YoeB is an endoribonuclease, best known as the toxin of a bacterial toxin-antitoxin pair. The site considered here spans a stretch of helix, neighbouring strands and several loops, and it mixes aromatic, aliphatic and charged side chains. The binder was a nanobody, with binding loops CDR1, CDR2 and CDR3.

The target sequence: MNRTLTFTDTGWTDYLYWRHTDPATLRKVNRLIDEIRRHGNARGLGSPEPLRRNLSGWWSRRIDHEHRIVYRTDNDTVTVIAC

The starting nanobody: QVQLQESGGGLVQAGGSLRLSCAASGNSIELKTVGWYRQAPGKERELVAGIDLIDETKYADSVKGRFTISRDNAKNTVYLQMNSLKPEDTAVYYCAVSLRGTGFRERYYIYWGQGTQVTVSS

A model of the two together, with the target as the first chain:
């Protein structure tokens, strides 16, 4: 089951940063997005972690030791707010 | 687009505490990494503490356990609570806002405050 991919403005800006500056990191981001689309919030690569407080319902996965992708899924969509 | 105003600096005796504030205006900092940097005379500027969009934090080793970064997104403000101050903490402290929501690299920070002096006397 593949979910539709949606970016917020900030998520898209982050994605474009990687596309312009670091293709290797972009490939990792793309792999994580594929994992999220297929498996939802909690399963797959990147050490999925639920977030709390004002980001309750959102999740993160590690891109590398320093950066994370922040996302949420429902039945039909993946929404990315940062990467 | 983002203007930053630091406050809370001053003179304090060793062992004392200060709370720095950084009020942001222009744009929201909620989804952005924010950091505190410091620069003492004759030294390079260094990251003291950073907080990202998920409130994950990074501290310089020299301040771990003594300093705490936090933010209040409703007030568009970031804080640095500085406890157990030492003369070595004497520096100008700068608030900085990153273009990104994760990552603490210095090159990500493009909006900088004018700085506030912290002086710790022995």
């Amino acid at each position: 089951m593949n979910r539709t991919l949606t970016f917020t403005d900030t998520g898209w800006t982050d994605y474009l940063y990687w596309r312009h500056t670091d293709p290797a990191t972009l490939r990792k981001v793309n792999r994580l997005i594929d994992e999220i689309r297929r498996h939802g919030n909690a399963r797959g690569l990147g050490s999925p972690e639920p977030l709390r407080r004002n980001l309750s319902g959102w999740w993160s996965r590690r891109i590398d030791h320093e950066h994370r992708i922040v996302y949420r899924t429902d039945n039909d969509t993946v929404t990315v707010i940062a990467c | 687009q983002v203007q930053l105003q630091e406050s809370g600096g001053g003179l304090v005796q060793a062992g004392g505490s200060l709370r720095l504030s950084c009020a942001a205006s222009g744009n929201s900092i909620e989804l952005k990494t924010v950091g505190w940097y410091r620069q003492a005379p004759g030294k390079e500027r260094e990251l003291v503490a950073g907080i990202d969009l998920i409130d994950e934090t990074k501290y310089a080793d020299s301040v771990k356990g003594r300093f705490t970064i936090s933010r209040d997104n409703a007030k568009n403000t970031v804080y640095l609570q500085m406890n157990s101050l030492k003369p070595e903490d004497t520096a100008v402290y700068y608030c900085a806002v990153s273009l990104r929501g994760t990552g603490f690299r210095e090159r990500y920070y493009i909006y900088w405050g004018q700085g506030t002096q912290v002086t710790v006397s022995s």

Residues are numbered sequentially along each chain, not by an antibody scheme. Every structure and every verdict on binding below was computed, not measured.

At the start, the nanobody's CDR2 lay against YoeB's Leu51, Leu55, Arg62, Arg68 and Ala82, while CDR3 reached the helix at Tyr17 and Trp18, the segment from Glu66 to Arg68, and Cys83. Each design made substitutions in the nanobody and was compared with the parent sequence, the highest-ranking one up to that point.

Changing arginine 105 to tyrosine, in CDR3, left predicted binding about the same. The arginine had rested against the target's Glu66 and formed a salt bridge with it. The tyrosine gave up the charge pairing but lay against both Glu66 and His67, which may have been an even trade. The parent sequence was retained.

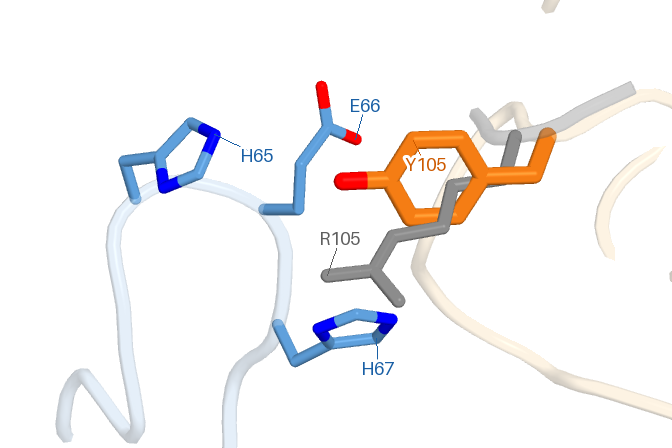
Arginine 105 to tyrosine near the target's His65, Glu66 and His67, with the old side chain in gray, the new one in orange and target residues in blue. Each close-up shows one of several predicted models, with close polar atoms joined by dashes; a bond that most other predictions lack is treated as absent in the text.

A design combining leucine 31 to proline, leucine 53 to arginine, isoleucine 54 to glutamate and tyrosine 108 to lysine was a far poorer predicted binder. The model could not place it reliably on YoeB. In the parent, Leu31 had grazed the target's Thr10, Leu53 had met Ala82, Ile54 had sat against Leu51, Leu55 and Arg68, and Tyr108 had engaged Tyr17 and His67. Putting charges into largely nonpolar contacts was probably costly, though no single substitution could be blamed.

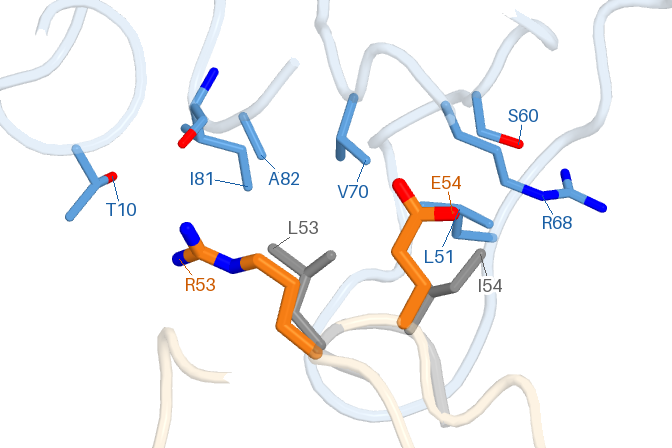
Leucine 53 to arginine and isoleucine 54 to glutamate, overlaid on the parent's pose, near the target's Leu51, Arg68, Val70, Ile81 and Ala82.

With leucine 53 to isoleucine alone, in CDR2, the ranking hardly moved. The side chain shifted from the target's Ala82 to Val70 and Ile81, and the nanobody's Arg100 picked up a contact with Asp14. This hydrophobic patch seemed to accept either isomer, and the substitution was not adopted.

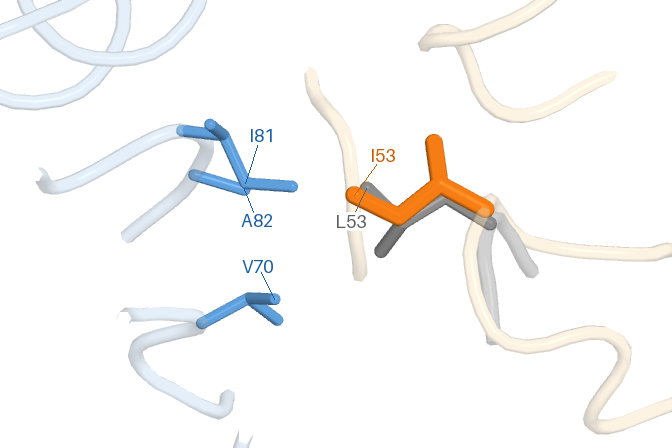
Leucine 53 to isoleucine beside the target's Val70, Ile81 and Ala82.

Switching glutamate 56 to arginine, also in CDR2, was predicted to strengthen binding. The glutamate had formed salt bridges with the target's Arg62 and Arg68. The arginine lost those and brought its positive charge near Arg68, but it hydrogen-bonded to the backbone of Glu66. Charge alone would have suggested the opposite result. Perhaps the long side chain's hold on the backbone was worth more than the salt bridges, which often contribute little when exposed to water. This design became the parent sequence.

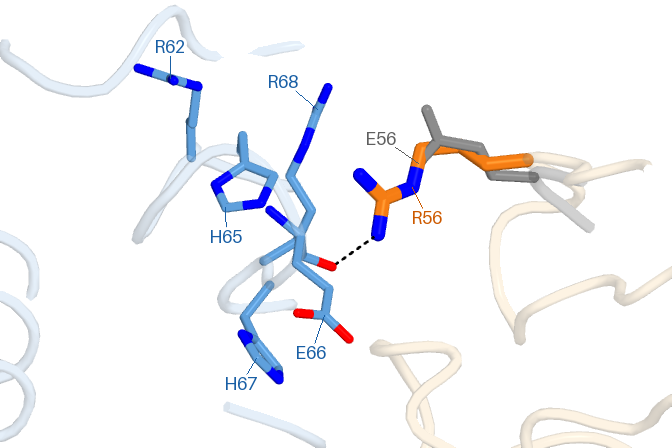
Glutamate 56 to arginine among the target's Arg62, His65, Glu66, His67 and Arg68.

Together, leucine 31 to phenylalanine, isoleucine 54 to leucine, aspartate 55 to glycine and arginine 56 to aspartate ranked far lower. Phe31 settled against the target's Ile81, and Leu54 kept the contacts with Leu51 and Arg68. Neither Gly55 nor Asp56 held on to the target, so the hydrogen bond from position 56 to the Glu66 backbone disappeared. That loss was a plausible cause, but it was not tested separately.

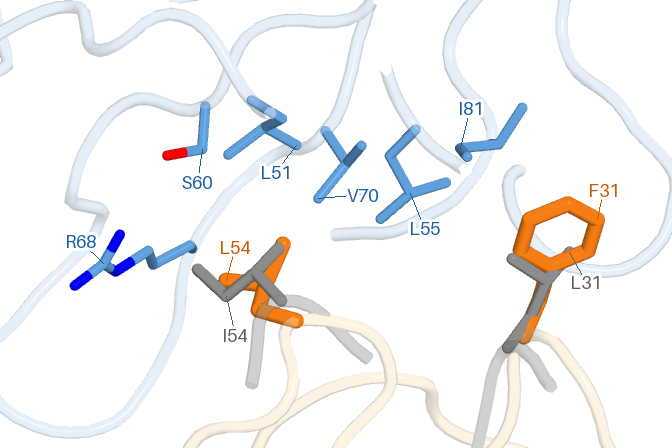
Isoleucine 54 to leucine and leucine 31 to phenylalanine near the target's Leu51, Leu55, Arg68 and Ile81.

On its own, aspartate 55 to glycine made no real difference to predicted binding. This CDR2 aspartate had only brushed the target's Arg53, and the glycine made no lasting contact. The side chain appeared dispensable, but the parent stayed as it was.

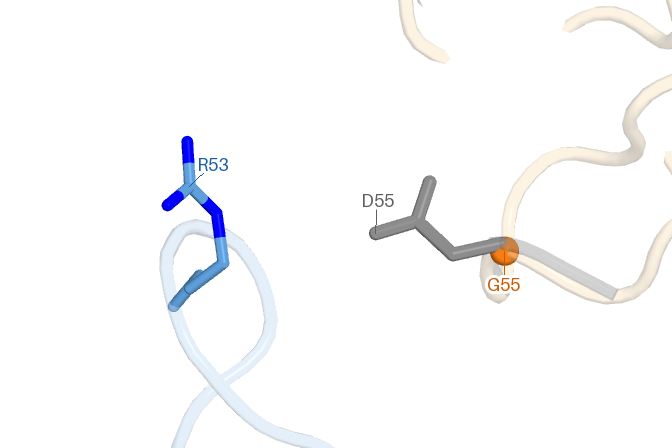
Aspartate 55 to glycine near the target's Arg53.

Pairing leucine 53 to isoleucine with aspartate 55 to glycine also ranked level with the parent. Where Leu53 had leaned on the target's Val70, Ile53 made glancing contact with Leu55, Val70 and Ala82, and Gly55 again stayed clear of YoeB. Substitutions that were neutral apart remained neutral together, and the pair was set aside.

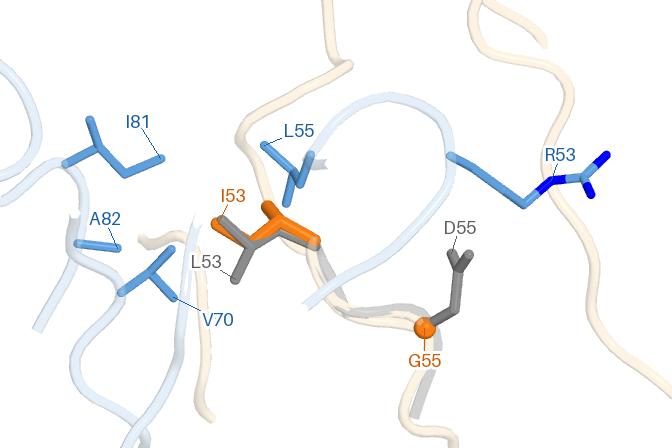
Leucine 53 to isoleucine and aspartate 55 to glycine with the target's Arg53, Leu55, Val70, Ile81 and Ala82.

Leucine 99 to isoleucine plus arginine 107 to glutamate, both in CDR3, gave a better predicted binder. Ile99 gained a faint contact with the target's Asp14, while Glu107 lost the arginine's faint contact with Tyr17. Such small changes did not explain the gain, although an effect on the loop's shape or charge was possible. Both substitutions were carried forward.

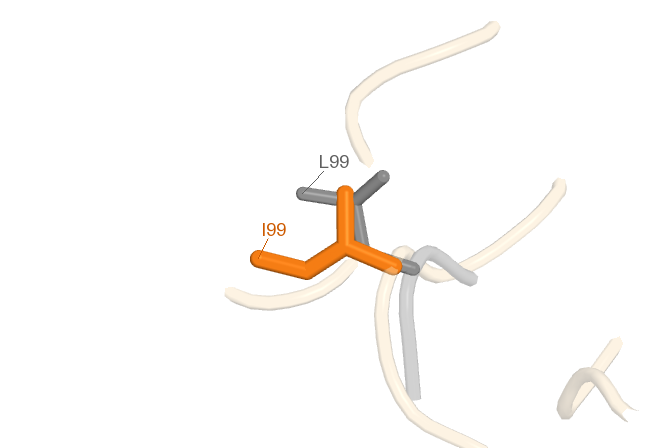
Leucine 99 to isoleucine, with no target residue near enough to be drawn.

The combination of leucine 31 to alanine, isoleucine 54 to glutamate, phenylalanine 104 to tyrosine and tyrosine 108 to arginine was much less likely to bind, by the model. No dependable complex emerged. Like the earlier design carrying Glu54, it put an acid where isoleucine had met the target's Leu51 and Arg68, and a base where Tyr108 had lain against Tyr17 and hydrogen-bonded to His67. The repetition cast suspicion on charges at those positions without proving either responsible.

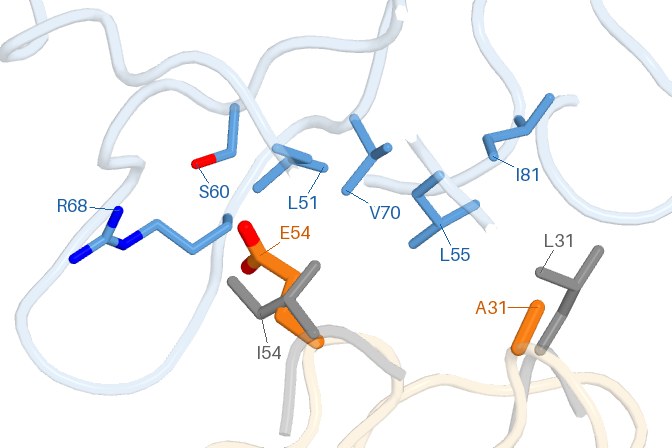
Isoleucine 54 to glutamate and leucine 31 to alanine, superimposed on the parent's pose, near the target's Leu51, Leu55, Arg68 and Ile81.

A design with lysine 32 to arginine, leucine 53 to isoleucine, aspartate 55 to glycine and phenylalanine 104 to tryptophan was expected to be a stronger binder. Positions 32 and 55 had no stable contact before or after, and Ile53 again skimmed the target's Leu55, Val70 and Ala82. In CDR3, Trp104 kept the phenylalanine's backbone hydrogen bond to Glu66 and added close contact with that residue. The larger ring was an attractive explanation, since the CDR2 pair had been neutral earlier, but it was not separated from the other changes. All four entered the parent sequence.

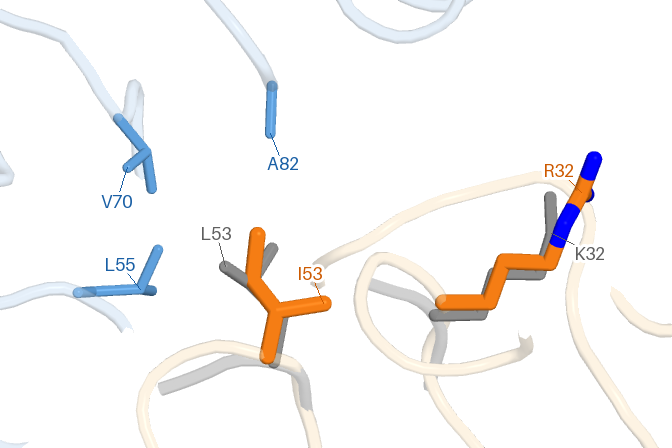
Leucine 53 to isoleucine and lysine 32 to arginine, shown with the target's Leu55, Val70 and Ala82.

Rewriting CDR3 with arginine 100 to glutamate, threonine 102 to glycine, glycine 103 to serine and arginine 105 to leucine was predicted to weaken binding severely. The model found no convincing way to dock it. In the parent, Arg100 had lain against the target's Asp14, Tyr17 and Trp18, with a salt bridge to Asp14 and a hydrogen bond to the Cys83 backbone. Thr102 had bonded to the Arg68 backbone, and Arg105 had held Glu66 through a salt bridge and a backbone hydrogen bond. Much of the loop's polar network was thus altered at once.

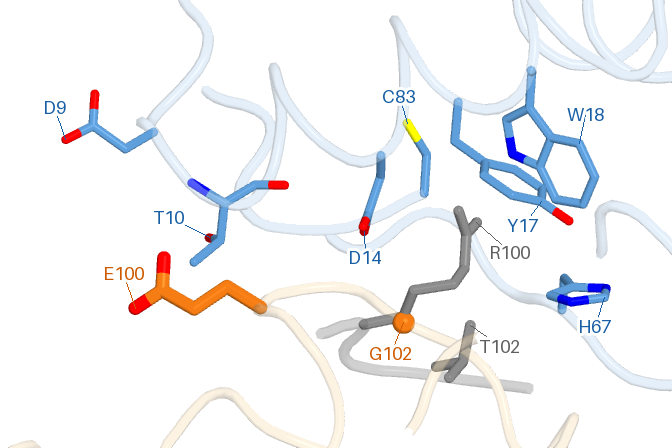
Arginine 100 to glutamate and threonine 102 to glycine, placed on the parent's pose, near the target's Asp14, Tyr17, Trp18, His67 and Cys83.

The single substitution glycine 103 to aspartate ranked far lower. The glycine had sat just within reach of the target's Glu66 and His67, whereas the aspartate only grazed His67. Next door, Trp104 lost its hold on Glu66 and Arg105 lost its backbone hydrogen bond, although Ile53 moved closer to Val70. The aspartate may have been repelled by Glu66, or the loop may have needed a backbone shape that glycine adopts more easily.

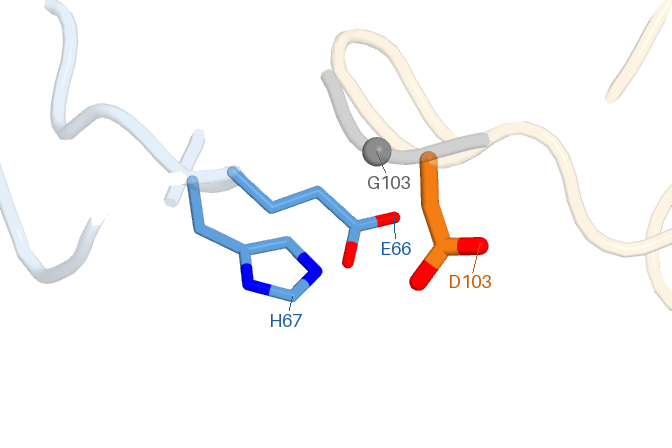
Glycine 103 to aspartate beside the target's Glu66 and His67.

Arginine 100 to leucine produced about as good a predicted binder as the parent. The leucine still covered the target's Asp14, Tyr17 and Trp18, but the salt bridge and the Cys83 hydrogen bond were gone, as were Arg105's bonds to Glu66. In return, the nanobody's Leu31, Ile99 and Thr102 gained contacts with Thr10, Tyr17 and His67, respectively. Much of the arginine's value may therefore have come from laying its hydrocarbon stem against the helix. The parent kept its arginine.

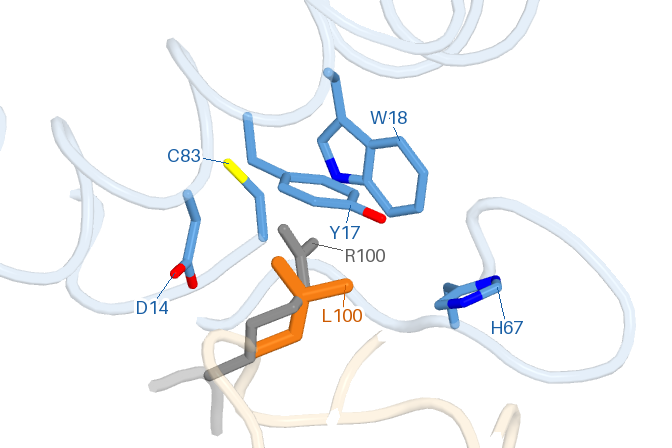
Arginine 100 to leucine with the target's Asp14, Tyr17, Trp18, His67 and Cys83.

By the model, tryptophan 104 to serine made the nanobody far less likely to bind. Its position on YoeB became uncertain. The tryptophan had pressed against the target's Glu66 and hydrogen-bonded to it through its own backbone. Serine has the same backbone atoms, so a bulky ring, whether phenylalanine or tryptophan, probably helped hold the loop in position.

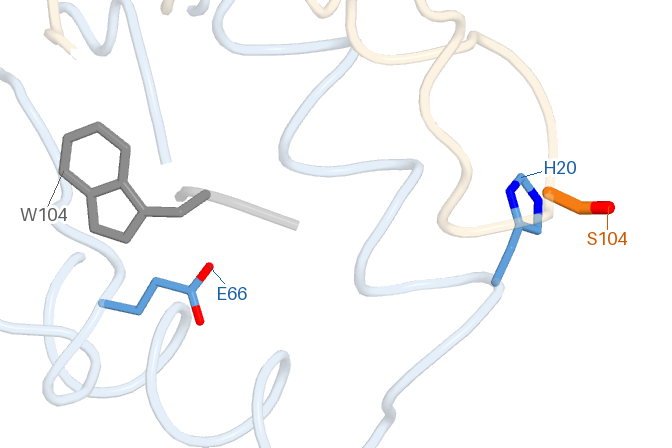
Tryptophan 104 to serine, overlaid on the parent's pose, near the target's His20 and Glu66.

Leucine 31 to threonine, in CDR1, gave a poorer predicted binder. The leucine had lightly contacted the target's Leu55 and Ile81, while the threonine lay against Thr10 instead. The nanobody's Ile53 gained closer contact with Ile81 and Ala82, but Ile54 came away from Arg68. The smaller, more polar residue may have let CDR2 slip into a less favorable position.

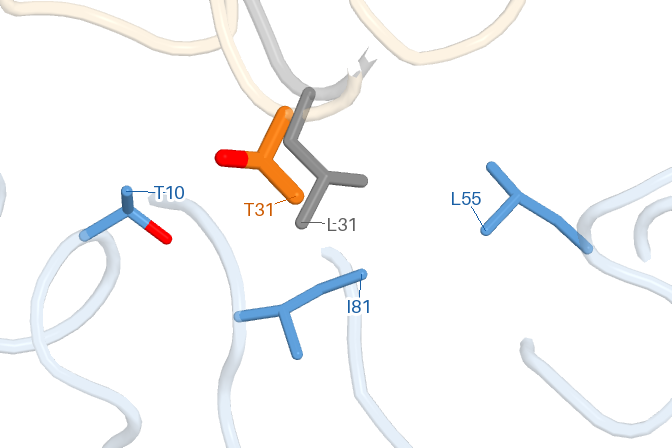
Leucine 31 to threonine with the target's Thr10, Leu55 and Ile81.

Arginine 100 to glutamate, made alone, was expected to be a much weaker binder. The model could not settle on a bound arrangement. The substitution put a negative charge where arginine had paired with the target's Asp14 and bonded to Cys83. Since uncharged leucine had been tolerated, repulsion or poor fit against Tyr17 and Trp18 was a likelier cause than the missing salt bridge. This change could by itself have accounted for the earlier result with the rewritten CDR3.

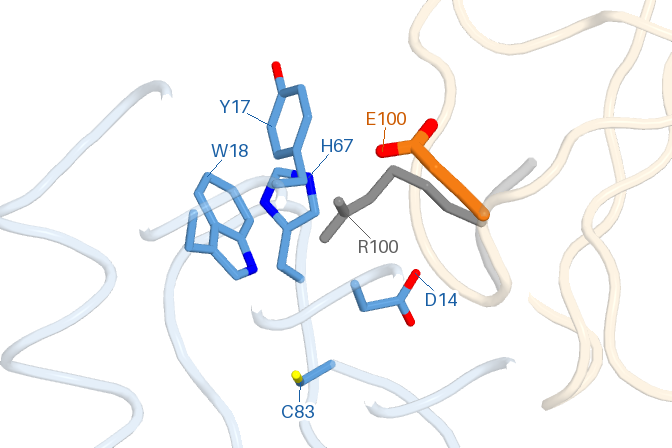
Arginine 100 to glutamate among the target's Asp14, Tyr17, Trp18, His67 and Cys83.

Isoleucine 54 to valine, arginine 100 to lysine, threonine 102 to phenylalanine and arginine 105 to serine together ranked far below the parent. Val54 reached the target's Leu51 but no longer Arg68. Lys100 stayed on Tyr17 and Trp18 while losing Asp14 and Cys83, and Ser105 let go of Glu66. Phe102 spread across His67, Arg68 and Val70 at the price of the hydrogen bond to the Arg68 backbone. The hydrogen bonds of the nanobody's Trp104 and Tyr108 vanished too, and the new aromatic contact apparently could not offset so many losses.

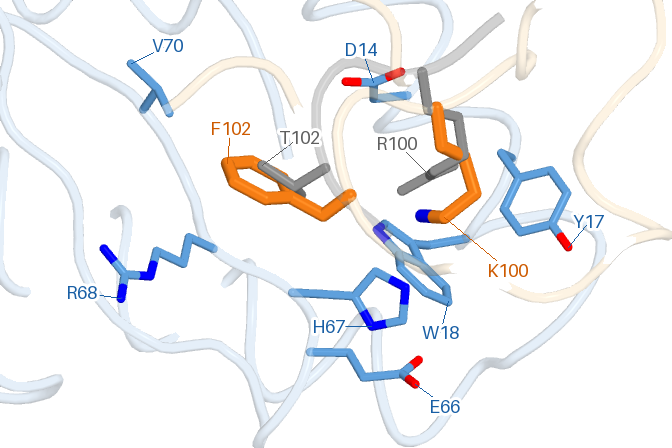
Arginine 100 to lysine and threonine 102 to phenylalanine near the target's Asp14, Tyr17, Trp18, His67, Arg68 and Val70.

A design carrying isoleucine 53 to tyrosine, arginine 100 to methionine, glycine 103 to lysine and tryptophan 104 to lysine was a much poorer predicted binder. With no trustworthy complex, its new contacts could not be read. It removed both the glycine and the ring beside the target's Glu66, each of which had been costly to replace alone, so it said little about Tyr53 or Met100.

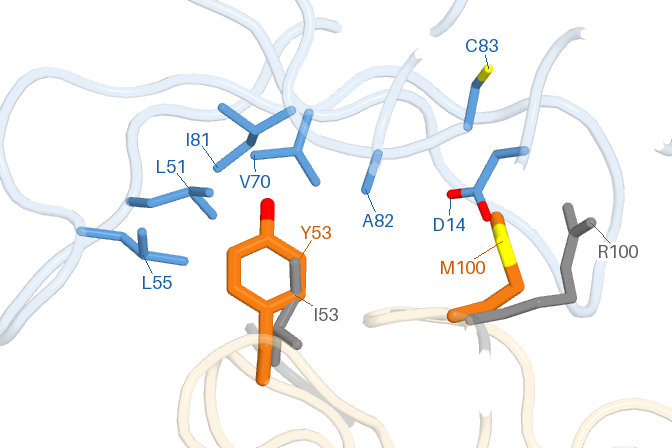
Arginine 100 to methionine and isoleucine 53 to tyrosine, set on the parent's pose, near the target's Asp14, Leu55, Val70, Ala82 and Cys83.

Arginine 56 to asparagine with arginine 105 to lysine was predicted to weaken binding. The shorter Asn56 no longer bonded to the backbone of the target's Glu66 and only brushed Arg68. Lys105 kept a positive charge but lost both the salt bridge and the backbone hydrogen bond to Glu66. Both holds on that residue loosened together, so their shares of the loss were unclear.

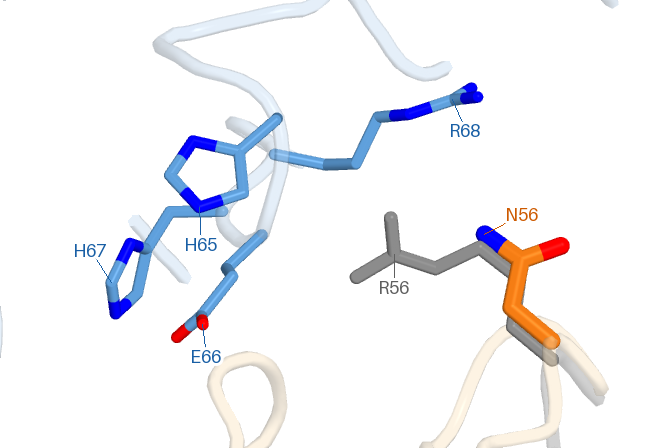
Arginine 56 to asparagine near the target's His65, Glu66, His67 and Arg68.

The best design overall was therefore the standing parent sequence, which ranked far higher than the starting nanobody and had a confidently modelled interface. It carried lysine 32 to arginine, leucine 53 to isoleucine, aspartate 55 to glycine, glutamate 56 to arginine, leucine 99 to isoleucine, phenylalanine 104 to tryptophan and arginine 107 to glutamate.

Its sequence: QVQLQESGGGLVQAGGSLRLSCAASGNSIELRTVGWYRQAPGKERELVAGIDIIGRTKYADSVKGRFTISRDNAKNTVYLQMNSLKPEDTAVYYCAVSIRGTGWREEYYIYWGQGTQVTVSS

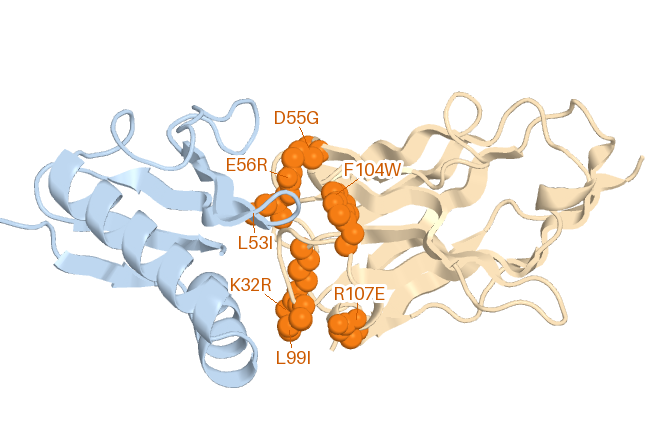
The whole final complex, with YoeB in pale blue, the nanobody in pale orange and side chains that differ from the start as orange spheres.

The predictions favor a binder that grips YoeB's segment from Glu66 to Arg68, backbone included. On the nanobody, that meant arginine at 56, glycine at 103 and a large aromatic ring at 104, supported by Thr102's hydrogen bond and by arginine at 105, where tyrosine also served in the starting design. Against the target's helix, position 100 suited arginine or leucine, either able to cover Tyr17 and Trp18, with Tyr108 meeting Tyr17 and His67. Near the target's Leu51, Leu55, Val70 and Ile81, the favored residues were aliphatic: leucine at 31, isoleucine at 54, and either at 53. The evidence for positions 54, 102 and 108 came only from contacts and combined substitutions.

The clearest things to avoid, by the model, are acids at 100 or 103, near the target's Asp14 and Glu66, and small polar replacements at 104 or 31. Charges at 54 and 108 remain suspect. Salt bridges alone were a poor guide, since those at 56, 100 and 105 could each be given up without a predicted penalty when the new side chain made other contacts.